User: What surface does the binder cover on this target, a protein kinase domain-containing protein from Streptosporangiales?

Target sequence: MGDQHKGETLTEFVRAGGPLSGAALHRLALGSAAAMARMHAHGVTGLRLTPDNVALGTRGQVLVGVQGSPGRGGPAGDVRDWAELVRYASGPGTLPHPLRGVVERCRRPEPAARPSAAHVVRVLLDHTMATAVASVDDLLRK

Starting minibinder: QKIEIPEPDKDDIKRAKELFEEFKKAKDPEERKKILEELQKLDEKSLFEVKFGGRTWYYAGVFLSIRDFIEEFKKLFQ

Predicted structure:
């Protein structure tokens, strides 16, 4: 018995359910950053990281679509686009830590001043791992 | 119809669990950094190609998703 989803774009997801927050926002940010970093490691850039080109699976998987014509701006352009994707997903208001700081760095006007995709993943992973350990400790006390 | 998303290799999952245990015990920032670097390299092996809606999509970050690590971590304490 199951309501089966074919995967929704981020645009569709946000329009249907509103902006993302908390764990959902962090999962989107980490998942899309990881996909970006992985593609850059394989020499693929110009990812066109837009809300219409990112899809969410029913269990929170984050997918990045393949484009026939790559975007412009190289890996630093992708990093800036990732930051705008996160801002779109979060909606109006201030981004929570650690997203606010890393997103601001990814939006720097000078492409060379932006962090690498790998660095973005490192920042988010460190936060995610610390949060996961704390959450498991809470579950074990019950 | 459900989208089939590939599962990571079970040896890679086992290694990720070991690294998570090391991270939990590590108190030195440099040691934690090395563990995160290894987790990131392990996750880089897991770029998956998924086809649906007449398009091709790439999926990564399977080991780094907070849900996946919480579920694997719970199994260590079963």
């Amino acid at each position: 018995m199951g309501d089966q989803h074919k995967g929704e774009t981020l645009t569709e997801f946000v329009r249907a359910g509103g902006p993302l927050s908390g764990a959902a926002l962090h999962r989107l940010a980490l998942g899309s950053a990881a996909a970006m970093a992985r593609m850059h490691a394989h020499g693929v850039t110009g990812l066109r990281l837009t809300p219409d080109n990112v899809a969410l699976g029913t269990r929170g998987q984050v997918l990045v679509g393949v484009q026939g014509s790559p975007g412009r701006g190289g890996p630093a352009g992708d990093v800036r686009d990732w930051a705008e994707l996160v801002r779109y997903a979060s909606g109006p208001g201030t981004l929570p830590h650690p997203l606010r700081g890393v997103v601001e760095r990814c939006r720097r006007p000078e492409p060379a001043a932006r962090p690498s995709a790998a660095h973005v993943v490192r920042v988010l992973l460190d936060h995610t791992m610390a949060t996961a350990v704390a959450s498991v400790d809470d579950l074990l006390r019950k | 119809q459900k989208i089939e998303i590939p599962e990571p290799d079970k040896d890679d999952i086992k290694r990720a669990k070991e690294l998570f245990e090391e991270f939990k015990k590590a108190k030195d920032p440099e040691e934690r950094k090395k563990i995160l670097e290894e987790l990131q390299k392990l996750d880089e092996k897991s770029l998956f190609e998924v086809k649906f809606g007449g398009r091709t999509w790439y999926y990564a970050g399977v080991f780094l998703s907070i849900r996946d690590f919480i579920e694997e971590f719970k199994k260590l304490f079963q």

Model: The surface spans several helices, some short strands and nearby loops, though the starting binder cannot be placed on it reliably. All structures and outcomes here are computed predictions, with nothing measured in a lab.

User: What does Q1E do in the first trial?

Model: Gln1, at the binder's tip, has no dependable contacts. Predicted affinity stays about level. The added negative charge leaves the placement uncertain, and the starting sequence remains the working design.

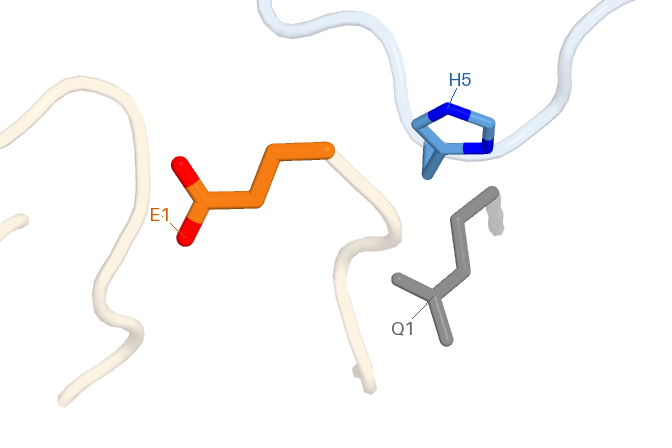
Q1E near target His5, with the old side chain gray, the new one orange and the target blue. Each close-up shows one of several predicted models, with close polar atoms joined by dashes; the discussion ignores those that don't recur across predictions.

User: And F77N?

Model: Phe77, in the binder's third helix, also lacks reliable contacts. Predicted affinity hardly moves. The asparagine finds no consistent partner, and the change is dropped.

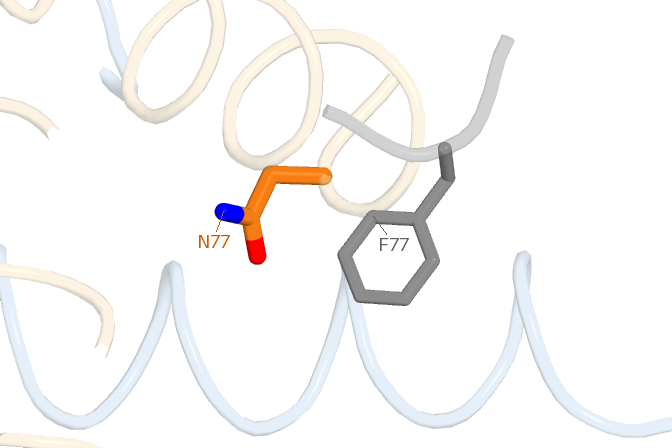
F77N, with no target residue close enough to draw.

User: What about E44V?

Model: No partners can be assigned to Glu44 in the binder's second helix. Predicted affinity is essentially unchanged. Swapping charge for a hydrophobic group does not settle the binder, so glutamate stays.

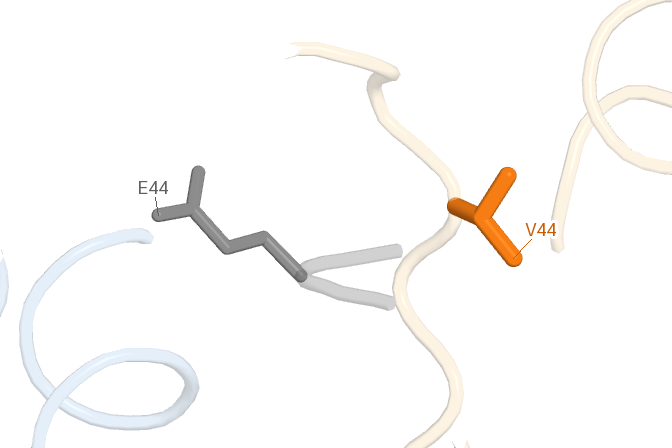
E44V, with no target residue in drawing range.

User: How do L39M, D43R and A60L fare together?

Model: The binder's Leu39 and Asp43, in the second helix, and Ala60, in a loop, have no trustworthy contacts. Predicted affinity decreases, and none is kept. The placement is still uncertain, so contacts cannot explain why.

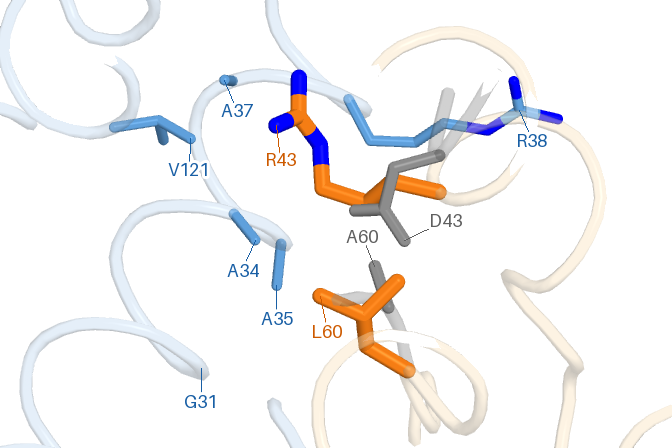
A60L and D43R near target Ala34, Arg38 and Val121.

User: What happens with F23Y?

Model: Phe23, in the binder's first helix, has no established partners. Predicted affinity increases, making this the working design. Tyr23 rests against target Met129 and Val133. Its ring suits those hydrophobic side chains, while the added hydroxyl may favor the patch's polar edge.

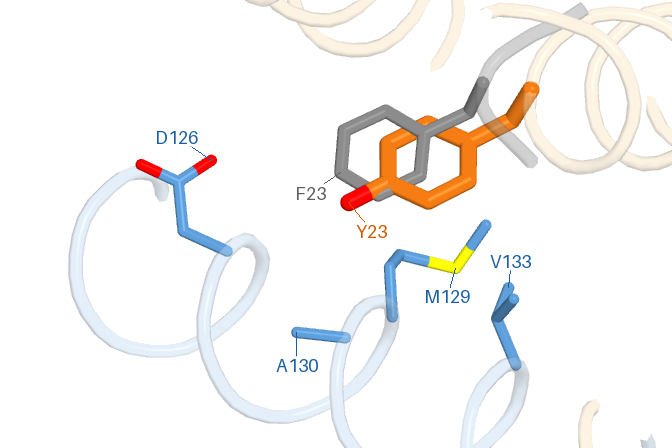
F23Y with target Asp126, Met129, Ala130 and Val133.

User: And F20Q, R55Y and K74H?

Model: Binder Phe20 lies against target Met129, and Arg55, on the binder's second strand, hydrogen-bonds to target Asn53. Binder Lys74 has no regular partner. Predicted affinity decreases sharply, and the set is discarded. The placement becomes unreliable, perhaps through loss of the ring or the hydrogen bond.

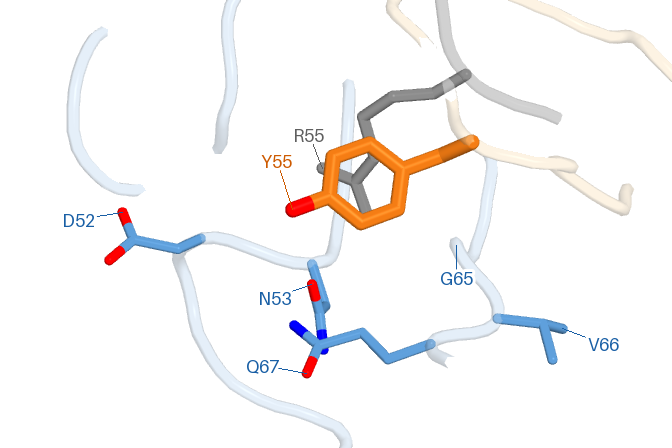
R55Y near target Asp52, Asn53 and Val66.

User: What about Q1E, R67Y and F77N?

Model: Binder Gln1 grazes target residues His5 to Gly7, and binder Phe77 has no stable contact. Arg67, in the binder's third helix, meets target Arg27 and Arg59, with its charge close to Arg27's. Predicted affinity increases, and all three carry forward.

Tyr67 contacts target Arg27, Leu30 and Thr128, binder Glu1 is free, and binder Asn77 brushes target Val136 and Leu139. Binder Tyr23 also gains a hydrogen bond to target Asp126. Relief of charge repulsion is a likely reason, since the other two changes were neutral earlier, but R67Y is not tested alone.

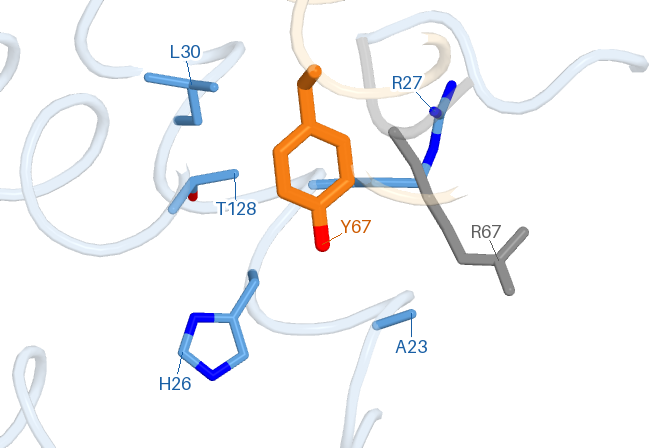
R67Y with target Arg27, Leu30 and Thr128.

User: What does Y59N do?

Model: Tyr59, on the binder's second strand, covers target Gln61 and Leu63. There is a large decrease in predicted affinity, so tyrosine stays. The variant has no dependable placement, probably because small, polar asparagine cannot replace the ring's packing.

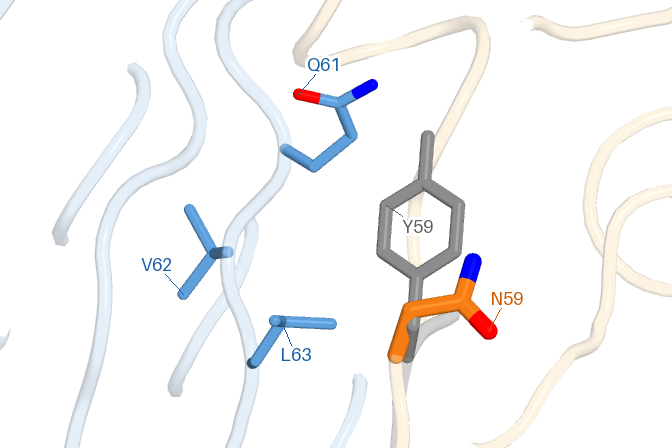
Y59N beside target Gln61, Val62 and Leu63.

User: How about L47A, Y58V, F63A and F73Y?

Model: Binder Leu47, in a loop, touches target Arg38. Binder Tyr58 meets target Met39 and Val66 and pairs backbones with Val64. In the binder's third helix, Phe63 contacts target Ala34, Val121 and Leu125, while Phe73 contacts target Ala132 and Val136. Predicted affinity increases greatly, and all four join the working design.

Ala47 adds a backbone hydrogen bond to target Arg38. Val58 keeps the pairing and nestles against target Ala35, Arg38 and Met39. Ala63 meets target Leu30, and Tyr73 keeps the same partners. Smaller side chains may let the binder sit closer, though no single change can be credited.

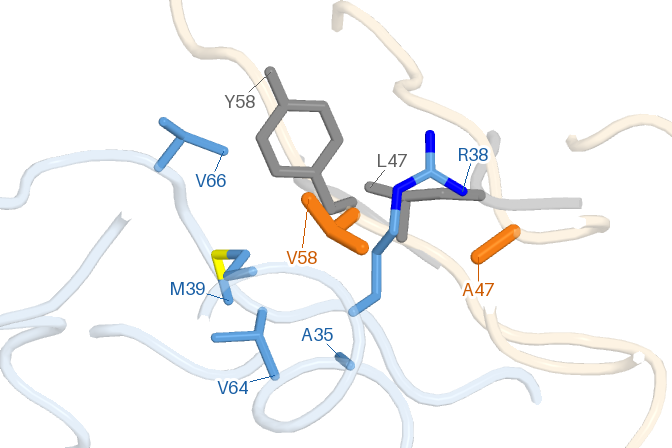
Y58V and L47A with target Ala35, Arg38, Met39 and Val64.

User: And K2N, F20I, L36S and L39Y?

Model: Binder Lys2 skims target His5, and binder Phe20 contacts target Met129 and Ala132. Both leucines meet target Leu125, with Leu36 also reaching target Arg122 and Asp126. Predicted affinity decreases steeply, and the set is dropped. The binder loses its clear placement, possibly because hydrophobic packing along this target helix is disrupted.

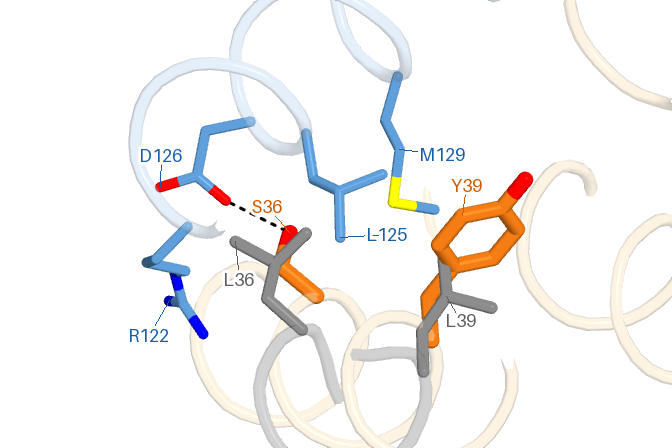
L36S and L39Y near target Arg122, Leu125 and Asp126.

User: What comes of E44D, L64F and K74Y?

Model: Binder Glu44 lies against target Ala37, Arg38 and Ala41. Binder Leu64 fits between the target's helix, at Arg27, Leu30 and Gly31, and its strand, at Gln61 and Val62. Binder Lys74 hydrogen-bonds to target Thr131 and touches Ala132. Predicted affinity decreases greatly, so the working design stands.

Asp44 retains only a backbone hydrogen bond to target Arg38. Phe64 moves toward target Arg59 and Gly60, and Tyr74 reaches target Val136 but loses the hydrogen bond. Phenylalanine may be too bulky for leucine's niche, but any of these losses could matter.

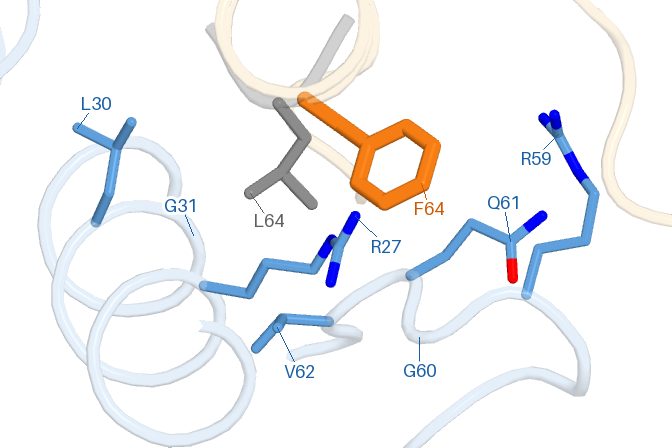
L64F with target Arg27, Leu30, Arg59 and Gln61.

User: What about F20N, F48W and L64F?

Model: Binder Phe20 contacts target Met129 and Ala132, binder Phe48 grazes target Arg38, and Leu64 fills that niche. A large decrease in predicted affinity rules out the set. With the placement uncertain, lost packing at position 20 and crowding at 64 are only possibilities.

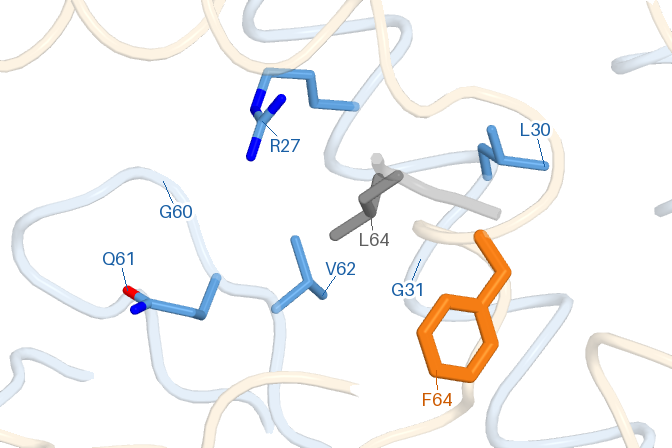
L64F overlaid on the earlier pose, near target Leu30, Gly31 and Val62.

User: And I5K alone?

Model: Ile5, in the binder's opening loop, leans on target Gln61 and Leu63. Predicted affinity holds roughly steady, and isoleucine stays. Lys5 gives up that packing and approaches the like charge of target Arg59, suggesting that this position contributes little.

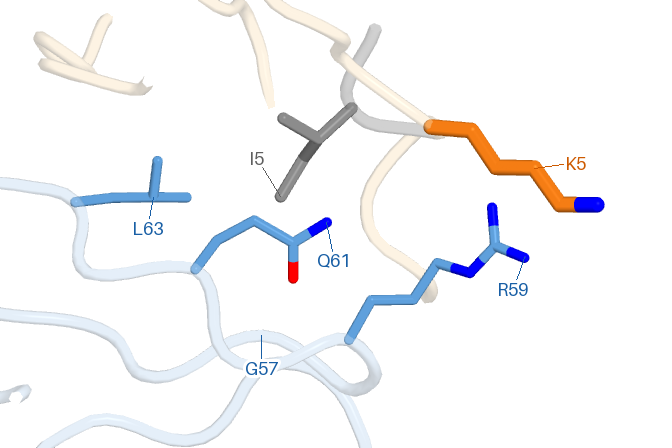
I5K near target Arg59, Gln61 and Leu63.

User: How do A47M, V58Y and A63S fare?

Model: Binder Ala47 touches target Arg38, binder Val58 meets target Ala35, Arg38 and Met39, and binder Ala63 meets target Leu30. Predicted affinity decreases sharply, and none is kept. Met47 adds target Ala35 but loses its backbone hydrogen bond. Tyr58 returns to target Met39 and Val66, and Ser63 puts a polar group beside target Leu30. Added bulk may spoil the close fit.

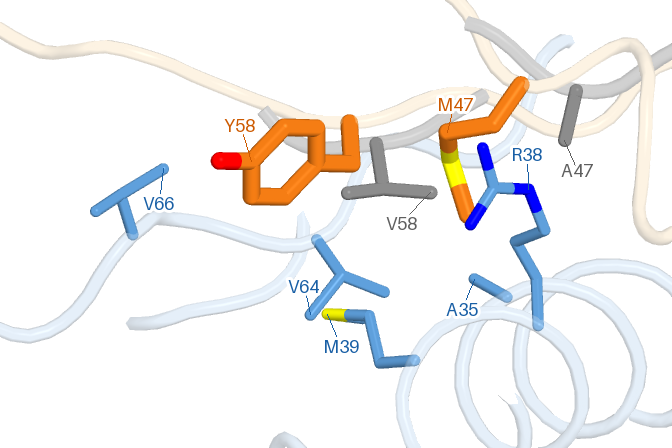
V58Y and A47M with target Ala35, Arg38 and Met39.

User: What about E1D, D43E, V58A and Y59F?

Model: Binder Glu1 brushes target His5 and Lys6, and binder Asp43 brushes target Ala34. Val58 sits as before, and binder Tyr59 covers target Gln61 and Leu63. Predicted affinity decreases by a wide margin, so these are dropped.

Asp1 is free, Glu43 contacts target Ala34, and Phe59 keeps tyrosine's partners. Ala58 loses target Ala35 and Arg38, so alanine may be too small, though the trial does not isolate it.

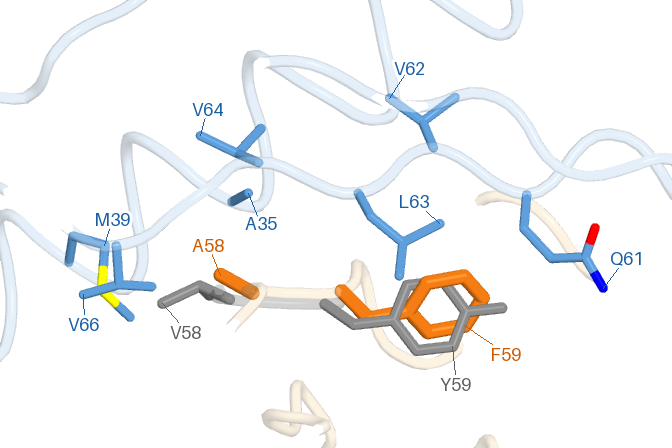
V58A and Y59F with target Ala35, Met39, Gln61 and Leu63.

User: And F48Y, A60L, Y67F and K74V?

Model: Binder Phe48 skims target Arg38, and binder Ala60 touches target Ala34. Binder Tyr67 spans target His26, Arg27, Leu30 and Thr128, while binder Lys74 hydrogen-bonds to target Thr131. Predicted affinity decreases, and the working design is retained.

Tyr48 has no lasting contact, and Leu60 adds target Ala35 and Arg38. Phe67 loses target Leu30, and Val74 trades the hydrogen bond for contact with target Leu139. The losses may outweigh the added packing.

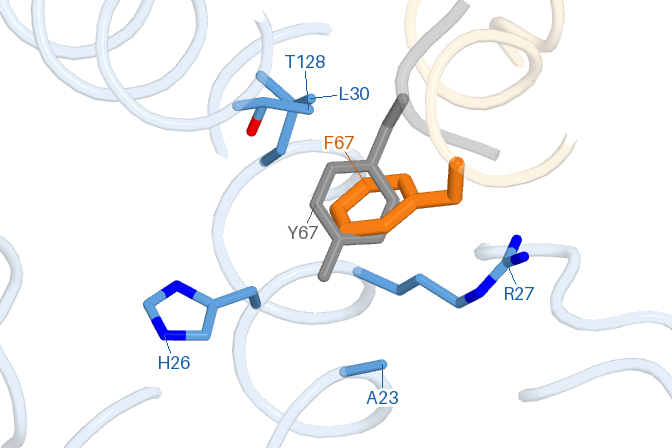
Y67F with target His26, Arg27, Leu30 and Thr128.

User: What do F48Q, F52W, V58Y and Y59N do?

Model: On the binder's first strand, Phe48 and Phe52 graze target Arg38 and Lys6, respectively. Binder Val58 meets target Ala35, Arg38 and Met39, and binder Tyr59 meets target Gln61 and Leu63. Predicted affinity decreases steeply, and the set is discarded.

Gln48 comes free, Trp52 reaches target Gly7, Glu8 and Ala55, and Tyr58 keeps valine's partners while hydrogen-bonding to target Arg38. However, Asn59 loses target Gln61, and binder Tyr23 loses its hydrogen bonds to the target backbone. Y59N is a plausible cause, given its effect alone.

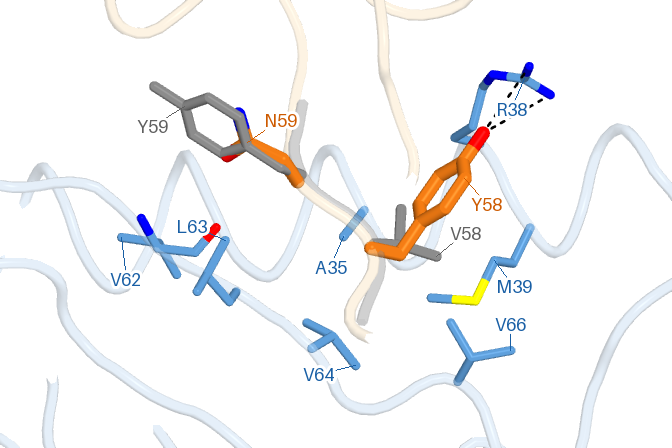
V58Y and Y59N with target Arg38, Met39 and Leu63.

User: How about E44R, L64F and I66Y?

Model: Binder Glu44 contacts target Ala37, Arg38 and Ala41, binder Leu64 occupies its niche, and binder Ile66 brushes target Leu125 and Met129. Predicted affinity decreases greatly, so none carries forward. The binder shifts: Phe64 moves to target Leu125, Tyr66 finds no steady partner, and Arg44 touches only target Arg38. Crowding at position 64 or like charges at 44 could be responsible.

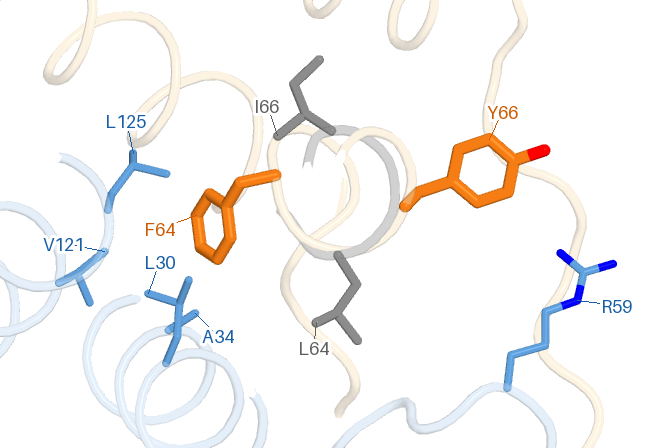
L64F and I66Y near target Leu30, Ala34 and Leu125.

User: Which design is best overall?

Model: The working design from trial 9, carrying Q1E, F23Y, L47A, Y58V, F63A, R67Y, F73Y and F77N. Its predicted affinity is far above the start's, and its interface is confidently modelled.

Final sequence: EKIEIPEPDKDDIKRAKELFEEYKKAKDPEERKKILEELQKLDEKSAFEVKFGGRTWVYAGVALSIYDFIEEYKKLNQ

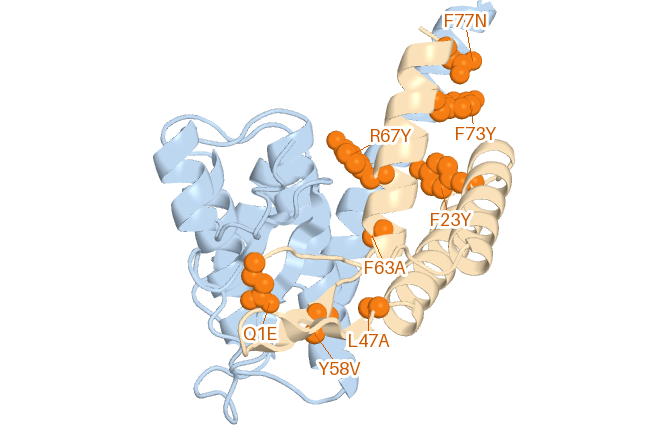
The final complex, with the target pale blue, the binder pale orange and the changed side chains as orange spheres.

User: What does this target want from a binder?

Model: The predictions favor a binder strand whose residues 56 and 58 pair backbones with target Val66 and Val64, with a ring at binder position 59 over target Gln61 and Leu63. They also favor tyrosine at binder position 23, packing against target Met129 and Val133 and hydrogen-bonding to Asp126 and Ala130. Single changes support both tyrosines.

Grouped changes suggest compact valine at binder position 58, alanines at 47 and 63, leucine at 64 and uncharged tyrosine at 67. They also favor keeping the binder's hydrophobic Phe20, Leu36 and Leu39 and its hydrogen-bonding Lys74. The predictions argue against asparagine at binder position 59 and, less directly, against polar residues at 20, a bulky ring at 58 or 64, and positive charge beside target Arg27.